# Substitutions in a minibinder against a bacterial DOMON-like domain-containing protein

Target sequence: MNAIDHLLRPFPTPGIPPALRLTARIARCSRSLAIDFELHGKVADLTFPARSEAPARRHGLWEESCFEFFLAAPHSYSYFEFNLSPSGHWNVYRFTGYRQGMREVEAFESLPFATRLRPDSFLLSLALDLDPLFETVHPLDVAISAVIRHHDGGTSWWALAHPAAQPDFHHRDGFTLRV

Starting binder sequence: DDDDDDDDDEKFLLYIAFQAILILIDNKLEDDDDDDDDDDDDGDNDEFLKIILKLIRIVDKLMEEVILKKKKKKQ

Co-folded model of the target and the binder:
């Protein structure tokens, strides 16, 4: 049985919804995690940063188009945020509470993901080892999201759920998956 | 000898890890074909190898877990 496609929903705005479809798949085996993102739509209407030949850790990736997921132990105020740029640049942050105590997770020196861009689609595939994040194997609450910058200057925010009146990927009620 | 949910998750992880490896290789070959003669930074080869090696280690861990799972079922 294959992993289930999870639809990312755009944060509601007045007017015509973006002509994009975003899905993600996620699965876990012991201390290994895999996630992919698929975006379908006219990529020429989006401003994706160009793929870099030297991907590196970067701060502030959400200021451009950026794919994200969050991991938290059940009943924990702490969580991790992964930022994955179409350029290949990345970061991993730990938070001690809702938007508090942000620090880079220095144990990651690289992040093993790949991207493929086509005129009508974008694919991002990641597989990683959870050992730097957690000492024991336990369930994880997961949020999945994306910031998409549009060529017309607009921004759309995509997530499994939008529990607040404004886009808020850190809202714990948006961690709707468990792996 | 297949447990439905665990086997599907292991297959998906393997599929994604191999897919990422293949995409990274395709991208590397495409960059070399662009006739970019700028040789001032060997760091992109190091980062490419770090990512590939991490993906290979994940595949190795998954294959070890599959082998151990099959041994337990046969007992």
């Amino acid at each position: 049985m294959n992993a289930i496609d999870h639809l990312l929903r755009p944060f509601p705005t007045p007017g015509i919804p973006p002509a994009l479809r975003l899905t993600a798949r996620i699965a876990r085996c012991s201390r290994s995690l895999a996630i992919d993102f698929e975006l379908h739509g006219k990529v020429a209407d989006l401003t994706f940063p160009a793929r870099s030949e030297a991907p590196a850790r970067r701060h502030g990736l959400w200021e451009e188009s950026c794919f994200e997921f969050f991991l938290a132990a059940p009943h924990s105020y702490s969580y991790f945020e992964f930022n994955l740029s179409p350029s290949g640049h990345w970061n991993v942050y730990r938070f001690t509470g809702y938007r508090q105590g942000m620090r880079e997770v220095e144990a990651f020196e690289s992040l093993p993901f790949a991207t493929r861009l086509r005129p009508d689609s974008f694919l991002l595939s990641l597989a990683l080892d959870l050992d730097p994040l957690f000492e024991t194997v336990h369930p994880l609450d997961v949020a999945i999201s994306a910031v998409i910058r549009h060529h017309d200057g607009g921004t759309s925010w995509w997530a499994l759920a939008h529990p607040a009146a404004q886009p808020d990927f850190h809202h714990r009620d948006g961690f709707t998956l468990r792996v | 000898d297949d447990d439905d949910d665990d086997d599907d998750d292991e297959k998906f992880l393997l599929y994604i890890a191999f897919q990422a490896i293949l995409i990274l290789i395709d991208n590397k070959l495409e960059d070399d074909d662009d006739d970019d003669d700028d040789d001032d930074d060997d760091g992109d080869n190091d980062e490419f190898l770090k990512i590939i090696l991490k993906l290979i280690r994940i595949v190795d861990k998954l294959m070890e877990e599959v082998i151990l799972k099959k041994k337990k079922k046969k007992q």

The site on the target consists mainly of strands, spanning R25 to D36 and F113 to D129, with loop edges around R51 to P55 and E109 to P112. Small target residues such as A27, A34, A114 and A127 lie among charged and polar ones. The 75-residue binder meets this surface with two helices.

All complexes described here are computer models, and all binding outcomes are predictions drawn from them, not measurements. Each design adds substitutions to the incumbent, the best binder so far, and is compared with it. The starting sequence is the first incumbent.

## Design 1: D5I and K54Q

Binder D5, in helix 1, has no stable partner. K54, in helix 2, lies against target P112 and hydrogen-bonds to S110, including its backbone. The modelled interaction gets much weaker, and the incumbent stays. No reliable binding geometry emerges. Glutamine is shorter than lysine and uncharged, so it may fail to reproduce the S110 bonds, although D5I cannot be excluded as a cause.

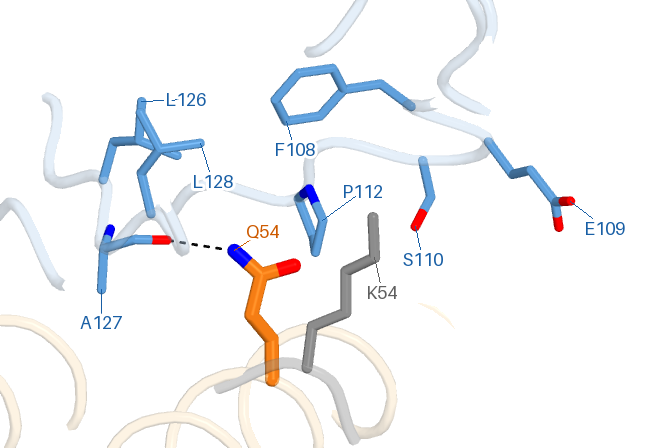
Binder K54Q near target E109, S110 and P112, with the old side chain in gray, the new one in orange and target residues in blue. Here and below, any dashes link polar atoms that lie close in one sampled model; only those that persist from model to model count as bonds in the text.

## Design 2: I51V and K54Y

Binder I51 and K54 both rest on target P112, with K54 also bonding to S110. The pair brings a large predicted loss and is discarded. The binder's placement becomes uncertain, so new contacts cannot be read. Valine offers proline less surface, and a rigid tyrosine ring is probably a poor stand-in for lysine's flexible chain and charged tip.

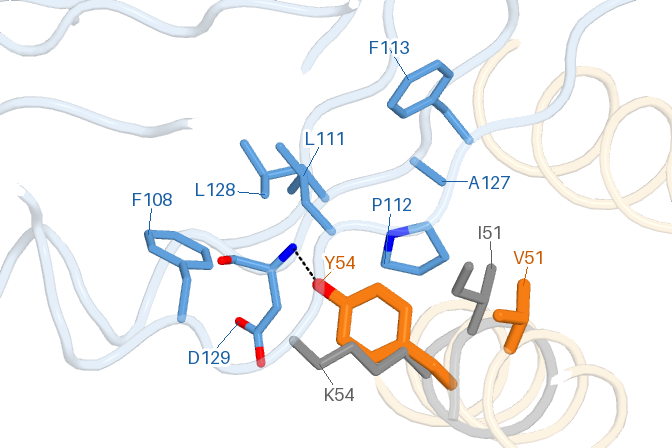
Binder K54Y and I51V near target L111, P112 and F113.

## Design 3: D9M and A20G

In helix 1, binder D9 contacts target A27, while A20 grazes A114 and S125. These substitutions are predicted to diminish binding sharply and are dropped. The model finds no convincing arrangement. Glycine may destabilize the middle of the helix, and methionine removes a negative charge near its N-terminal end, where such charges are generally favorable.

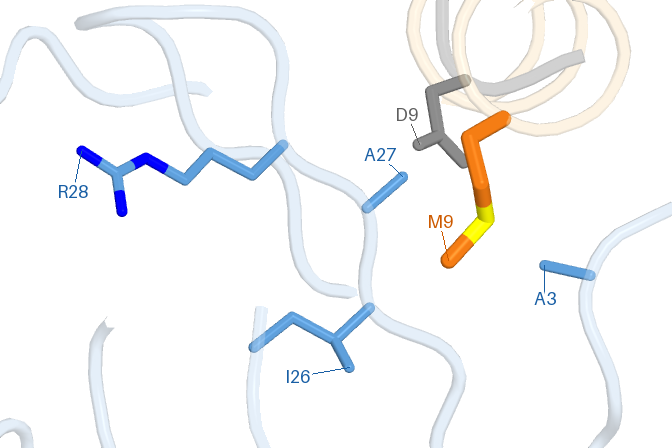
Binder D9M near target I26, A27 and R28.

## Design 4: L13I and E65I

Binder L13 covers target A27, R28, C29, S32 and A34, whereas E65, in helix 2, only brushes C29 and S30. The predicted loss is large, leaving the incumbent in place. The complex is too uncertain to assign contacts. Isoleucine branches closer to the backbone than leucine, which could spoil a close fit at position 13, though the effect of E65I is not separable.

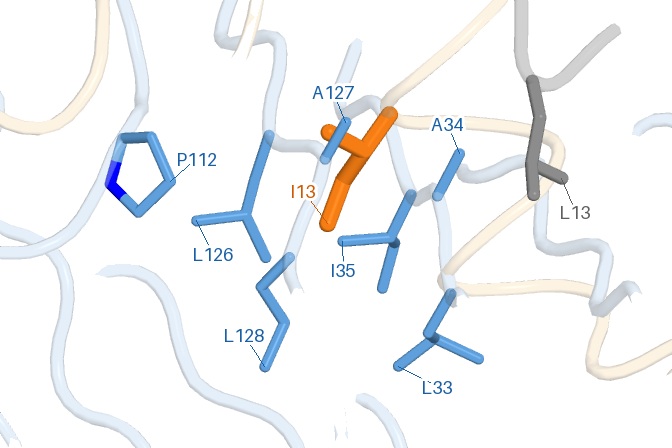
Binder L13I near target L33, A34 and I35, with the variant superimposed on the earlier design's pose.

## Design 5: F12Y and I16L

Binder F12 spreads across target A3, R25, I26, A27 and A34. One helical turn away, I16 meets A34, D36 and S125. The modelled interaction weakens greatly, and neither substitution is kept. No dependable pose remains. Both changes are conservative, but an added hydroxyl and a shifted branch point may be hard to accommodate where the helix lies close against the strands.

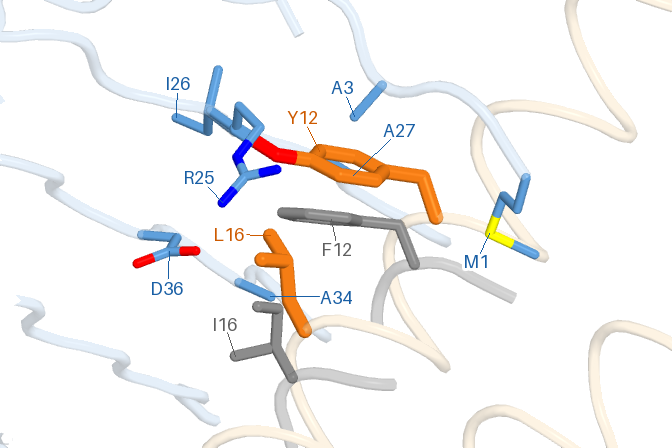
Binder F12Y and I16L near target R25, A27, A34 and D36.

## Design 6: D9W and K50N

Binder D9 sits against target A27, and K50, in helix 2, makes only glancing contact with S110. A large predicted loss follows, and the design is set aside. The binder has no well-defined position. Tryptophan may be too bulky beside A27, and asparagine is less favorable than lysine within a helix.

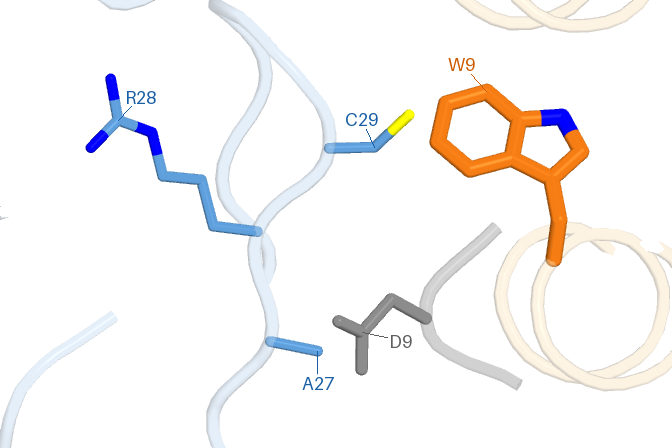
Binder D9W near target A27, R28 and C29, with the variant overlaid on the earlier design's pose.

## Design 7: I51N and K74A

Binder I51 makes a nonpolar contact with target P112, while K74, near the C-terminus, has no lasting contact. The modelled interaction gets stronger, and this design becomes the incumbent. N51 still meets P112 and adds hydrogen bonds to S110 and the backbone of L111, while A74 has no steady partner. An amide plausibly suits the exposed polar groups of this target loop, although neither substitution is tested alone.

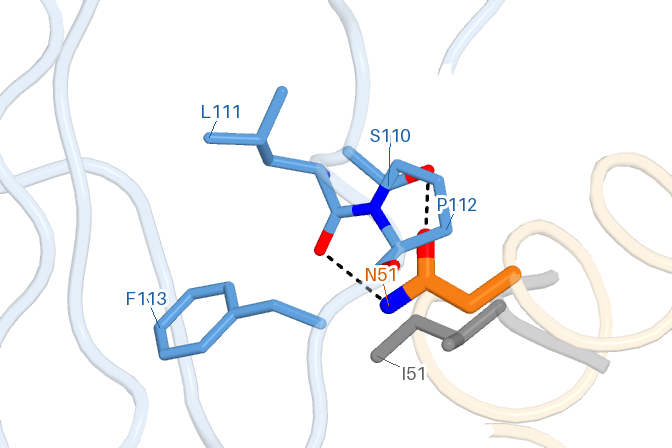
Binder I51N near target S110, L111 and P112.

## Design 8: D44E and L55M

In helix 2, binder D44 lightly contacts target E53 and A54, and L55 lies against P112 and A127. The pair is predicted to diminish binding greatly and is not retained. E44 places its negative charge near target E53, and M55 keeps P112 but loses A127. Elsewhere, a few contacts appear, but binder N51 loses its bond to target S110. Charge repulsion and a looser fit could both contribute.

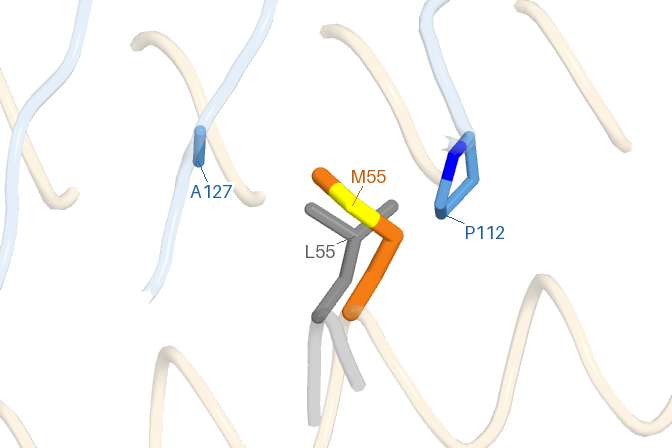
Binder L55M near target P112 and A127.

## Design 9: F12I and I58E

Binder F12 covers the target patch around I26, A27 and A34, and I58 rests on A127 and L128. The modelled interaction becomes far weaker, so the incumbent is unchanged. No trustworthy complex is obtained. Isoleucine probably cannot match the reach of the phenyl ring, while glutamate would bring a charge onto a nonpolar contact next to target D129.

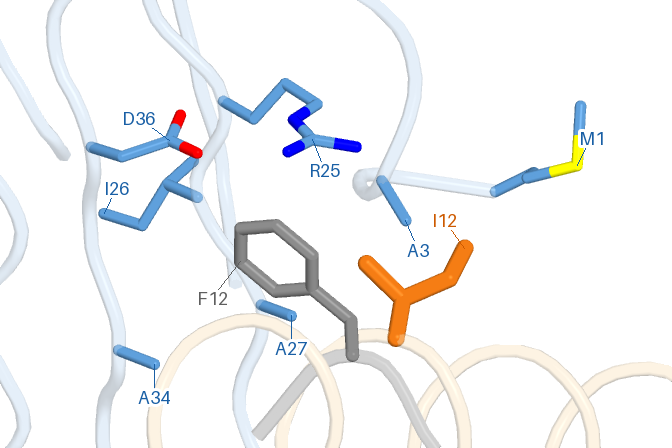
Binder F12I near target R25, I26, A27 and A34.

## Design 10: L13F and D35P

Binder L13 contacts the target from A27 to C29 and at S32 and A34. Binder D35, in the connecting loop, lies near the like charge of target E53. The result is a large predicted loss, and both substitutions are dropped. F13 gains L33 but gives up A27 and R28, while P35 has no stable partner. Binder D9 and F12 also lose contacts as I16, Q19 and A20 gain others, suggesting that the larger ring, or the proline, shifts helix 1.

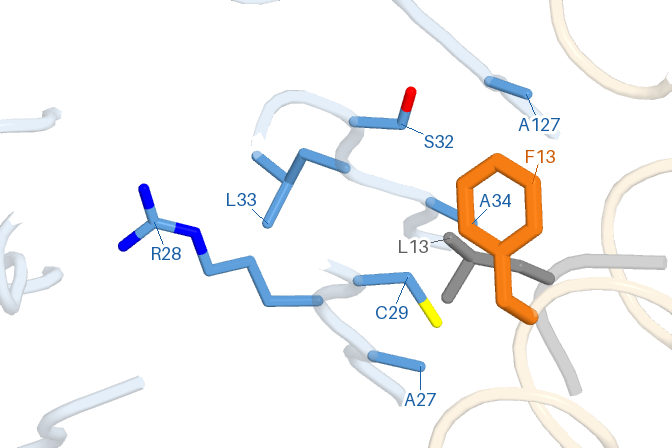
Binder L13F near target A27, C29, S32, L33 and A34.

## Design 11: L24W and K50R

Binder L24, in helix 1, leans on target A114, and K50 skims E109 and S110. Predicted binding falls steeply, and the incumbent stands. The model cannot place this binder with confidence. Since arginine preserves the charge at a marginal contact, crowding by tryptophan near A114 seems the likelier cause, though this is not isolated.

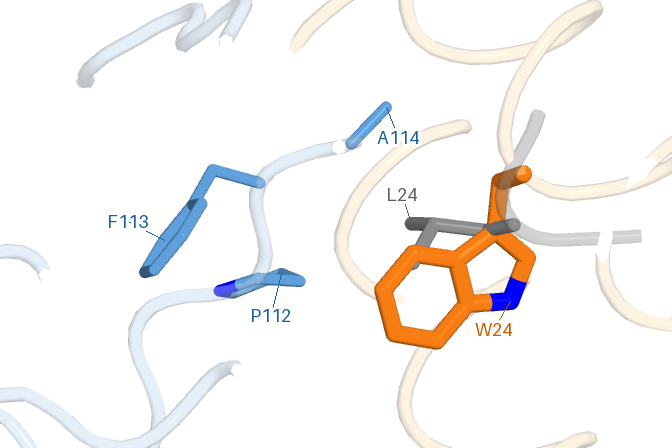
Binder L24W near target P112, F113 and A114.

## Design 12: D9E and E30Q

Binder D9 touches target A27, and E30, late in helix 1, has a faint contact with R51. The modelled interaction gets weaker, and the pair is not adopted. E9 retains A27, while Q30 has no steady partner. Neutralizing E30 may remove a weak attraction to target R51, but these small contact changes do not clearly explain the result.

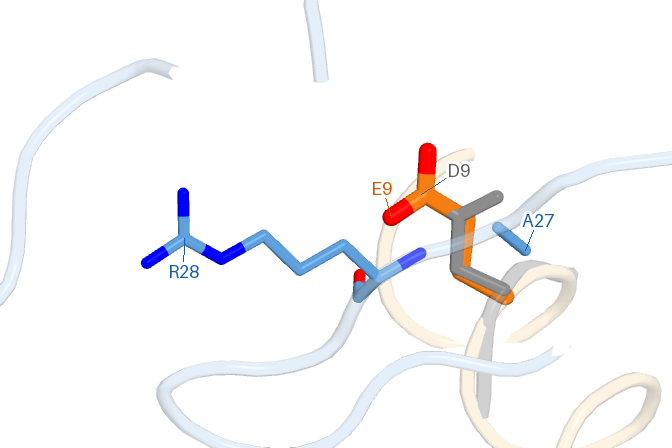
Binder D9E near target A27 and R28.

## Design 13: N27Y and K54Q

Binder N27, in helix 1, lies against target R51 and hydrogen-bonds to the T115 backbone. K54 bonds to S110 and contacts P112. The predicted loss is large, and the incumbent is retained. No credible binding mode is found. K54Q has now accompanied large predicted losses with different partner substitutions, which suggests a role for lysine without clearing N27Y.

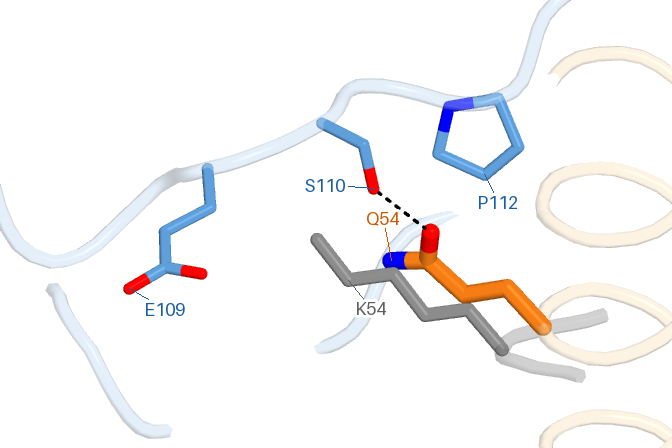
Binder K54Q near target E109, S110 and P112.

## Design 14: D44A and E47I

Binder D44 sits at the fringe of target E53 and A54. E47, also in helix 2, hydrogen-bonds to target W90 and contacts S110. The pair is predicted to boost binding and is carried forward in a new incumbent. A44 now rests on target A54, and I47 on P55. Removing acidic groups near target E53 and offering nonpolar surface to this loop may outweigh the lost W90 bond, though the credit cannot be divided.

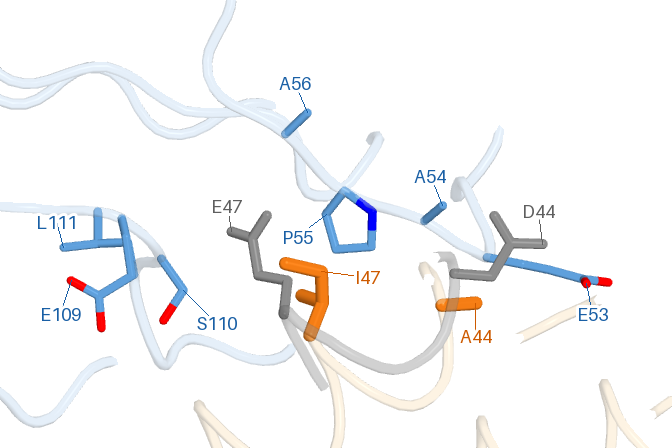
Binder E47I and D44A near target E53, A54, P55 and S110.

## Design 15: N27Y and K54A

Binder N27 meets target R51 and the T115 backbone. In this incumbent, K54 forms a salt bridge with target E109 alongside its S110 and P112 contacts. The modelled interaction is much weaker, and the design is discarded. Y27 preserves the asparagine's contacts and also lies against T115, but binder A54 keeps only P112. Binder N51 also loses its bond to the target L111 backbone. The missing polar links to this loop are the likelier explanation.

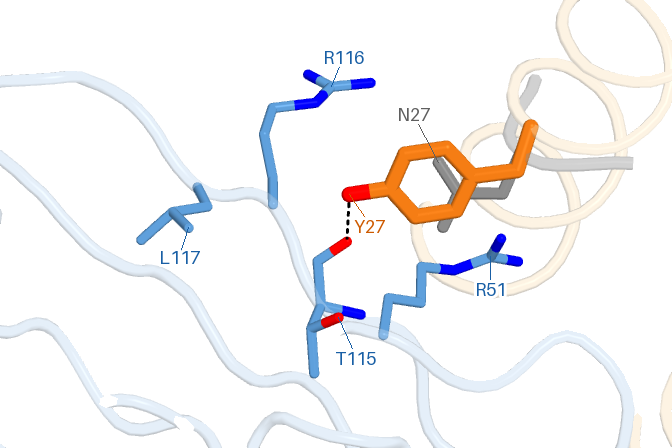
Binder N27Y near target R51, T115 and R116.

## Design 16: Q19R and K61R

Binder Q19, in helix 1, hydrogen-bonds to target S125, and K61, in helix 2, forms a salt bridge with D129. Predicted binding is essentially unchanged, so the incumbent stays. R19 keeps S125, contacts L123 and pairs with D36, but approaches positively charged R25. R61 bridges both D129 and D131. Repulsion and the cost of desolvating charges may offset the added salt bridges.

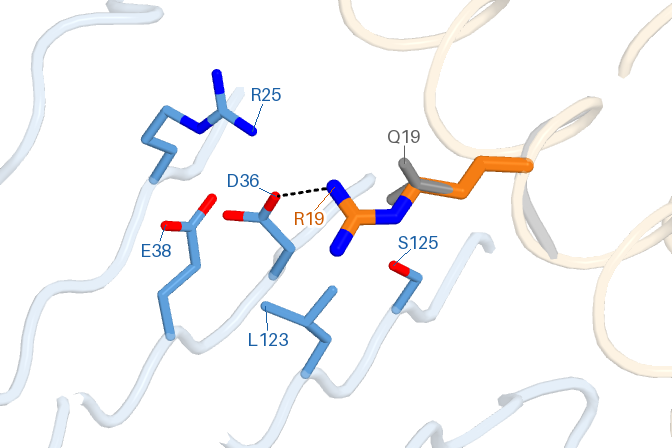
Binder Q19R near target R25, D36, L123 and S125.

## The resulting binder

Design 14 is the best overall. It carries D44A, E47I, I51N and K74A, has a confidently modelled interface, and represents a large predicted gain over the start.

Final binder sequence: DDDDDDDDDEKFLLYIAFQAILILIDNKLEDDDDDDDDDDDDGANDIFLKNILKLIRIVDKLMEEVILKKKKKAQ

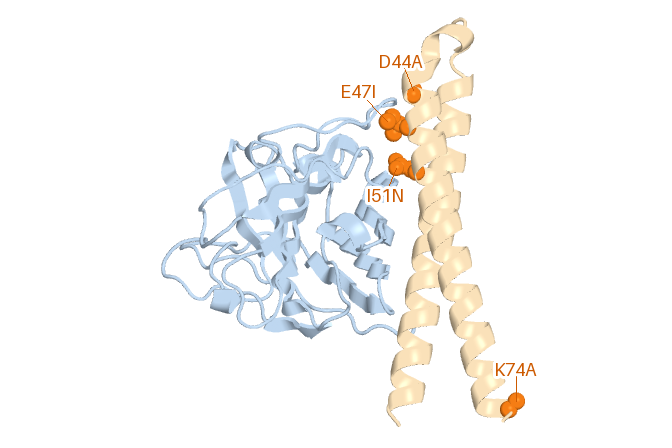
The whole final complex, with the target in pale blue, the binder in pale orange and side chains that differ from the start as orange spheres.

## What the predictions favor at this site

Because the substitutions come in pairs, preferences at single positions are inferences. On the target's strands, the predictions favor retaining closely fitted nonpolar side chains: binder F12, L13 and I16 around target A27 and A34, binder L24 on target A114, and binder L55 and I58 at target A127.

The loops appear to need different chemistry. At target E109 to P112, the models favor polar groups, supplied by binder N51 and K54. At target A54 and P55, beside acidic E53, they favor uncharged, nonpolar residues such as binder A44 and I47. Binder Q19, N27 and K61 add polar links to target S125, T115 and D129, respectively, and arginines at 19 and 61 together bring no predicted advantage.

The predictions argue against replacing binder K54 or D9, reshaping F12 or L13, adding bulk at 24, placing a charge at 58, or extending an acidic side chain toward target E53.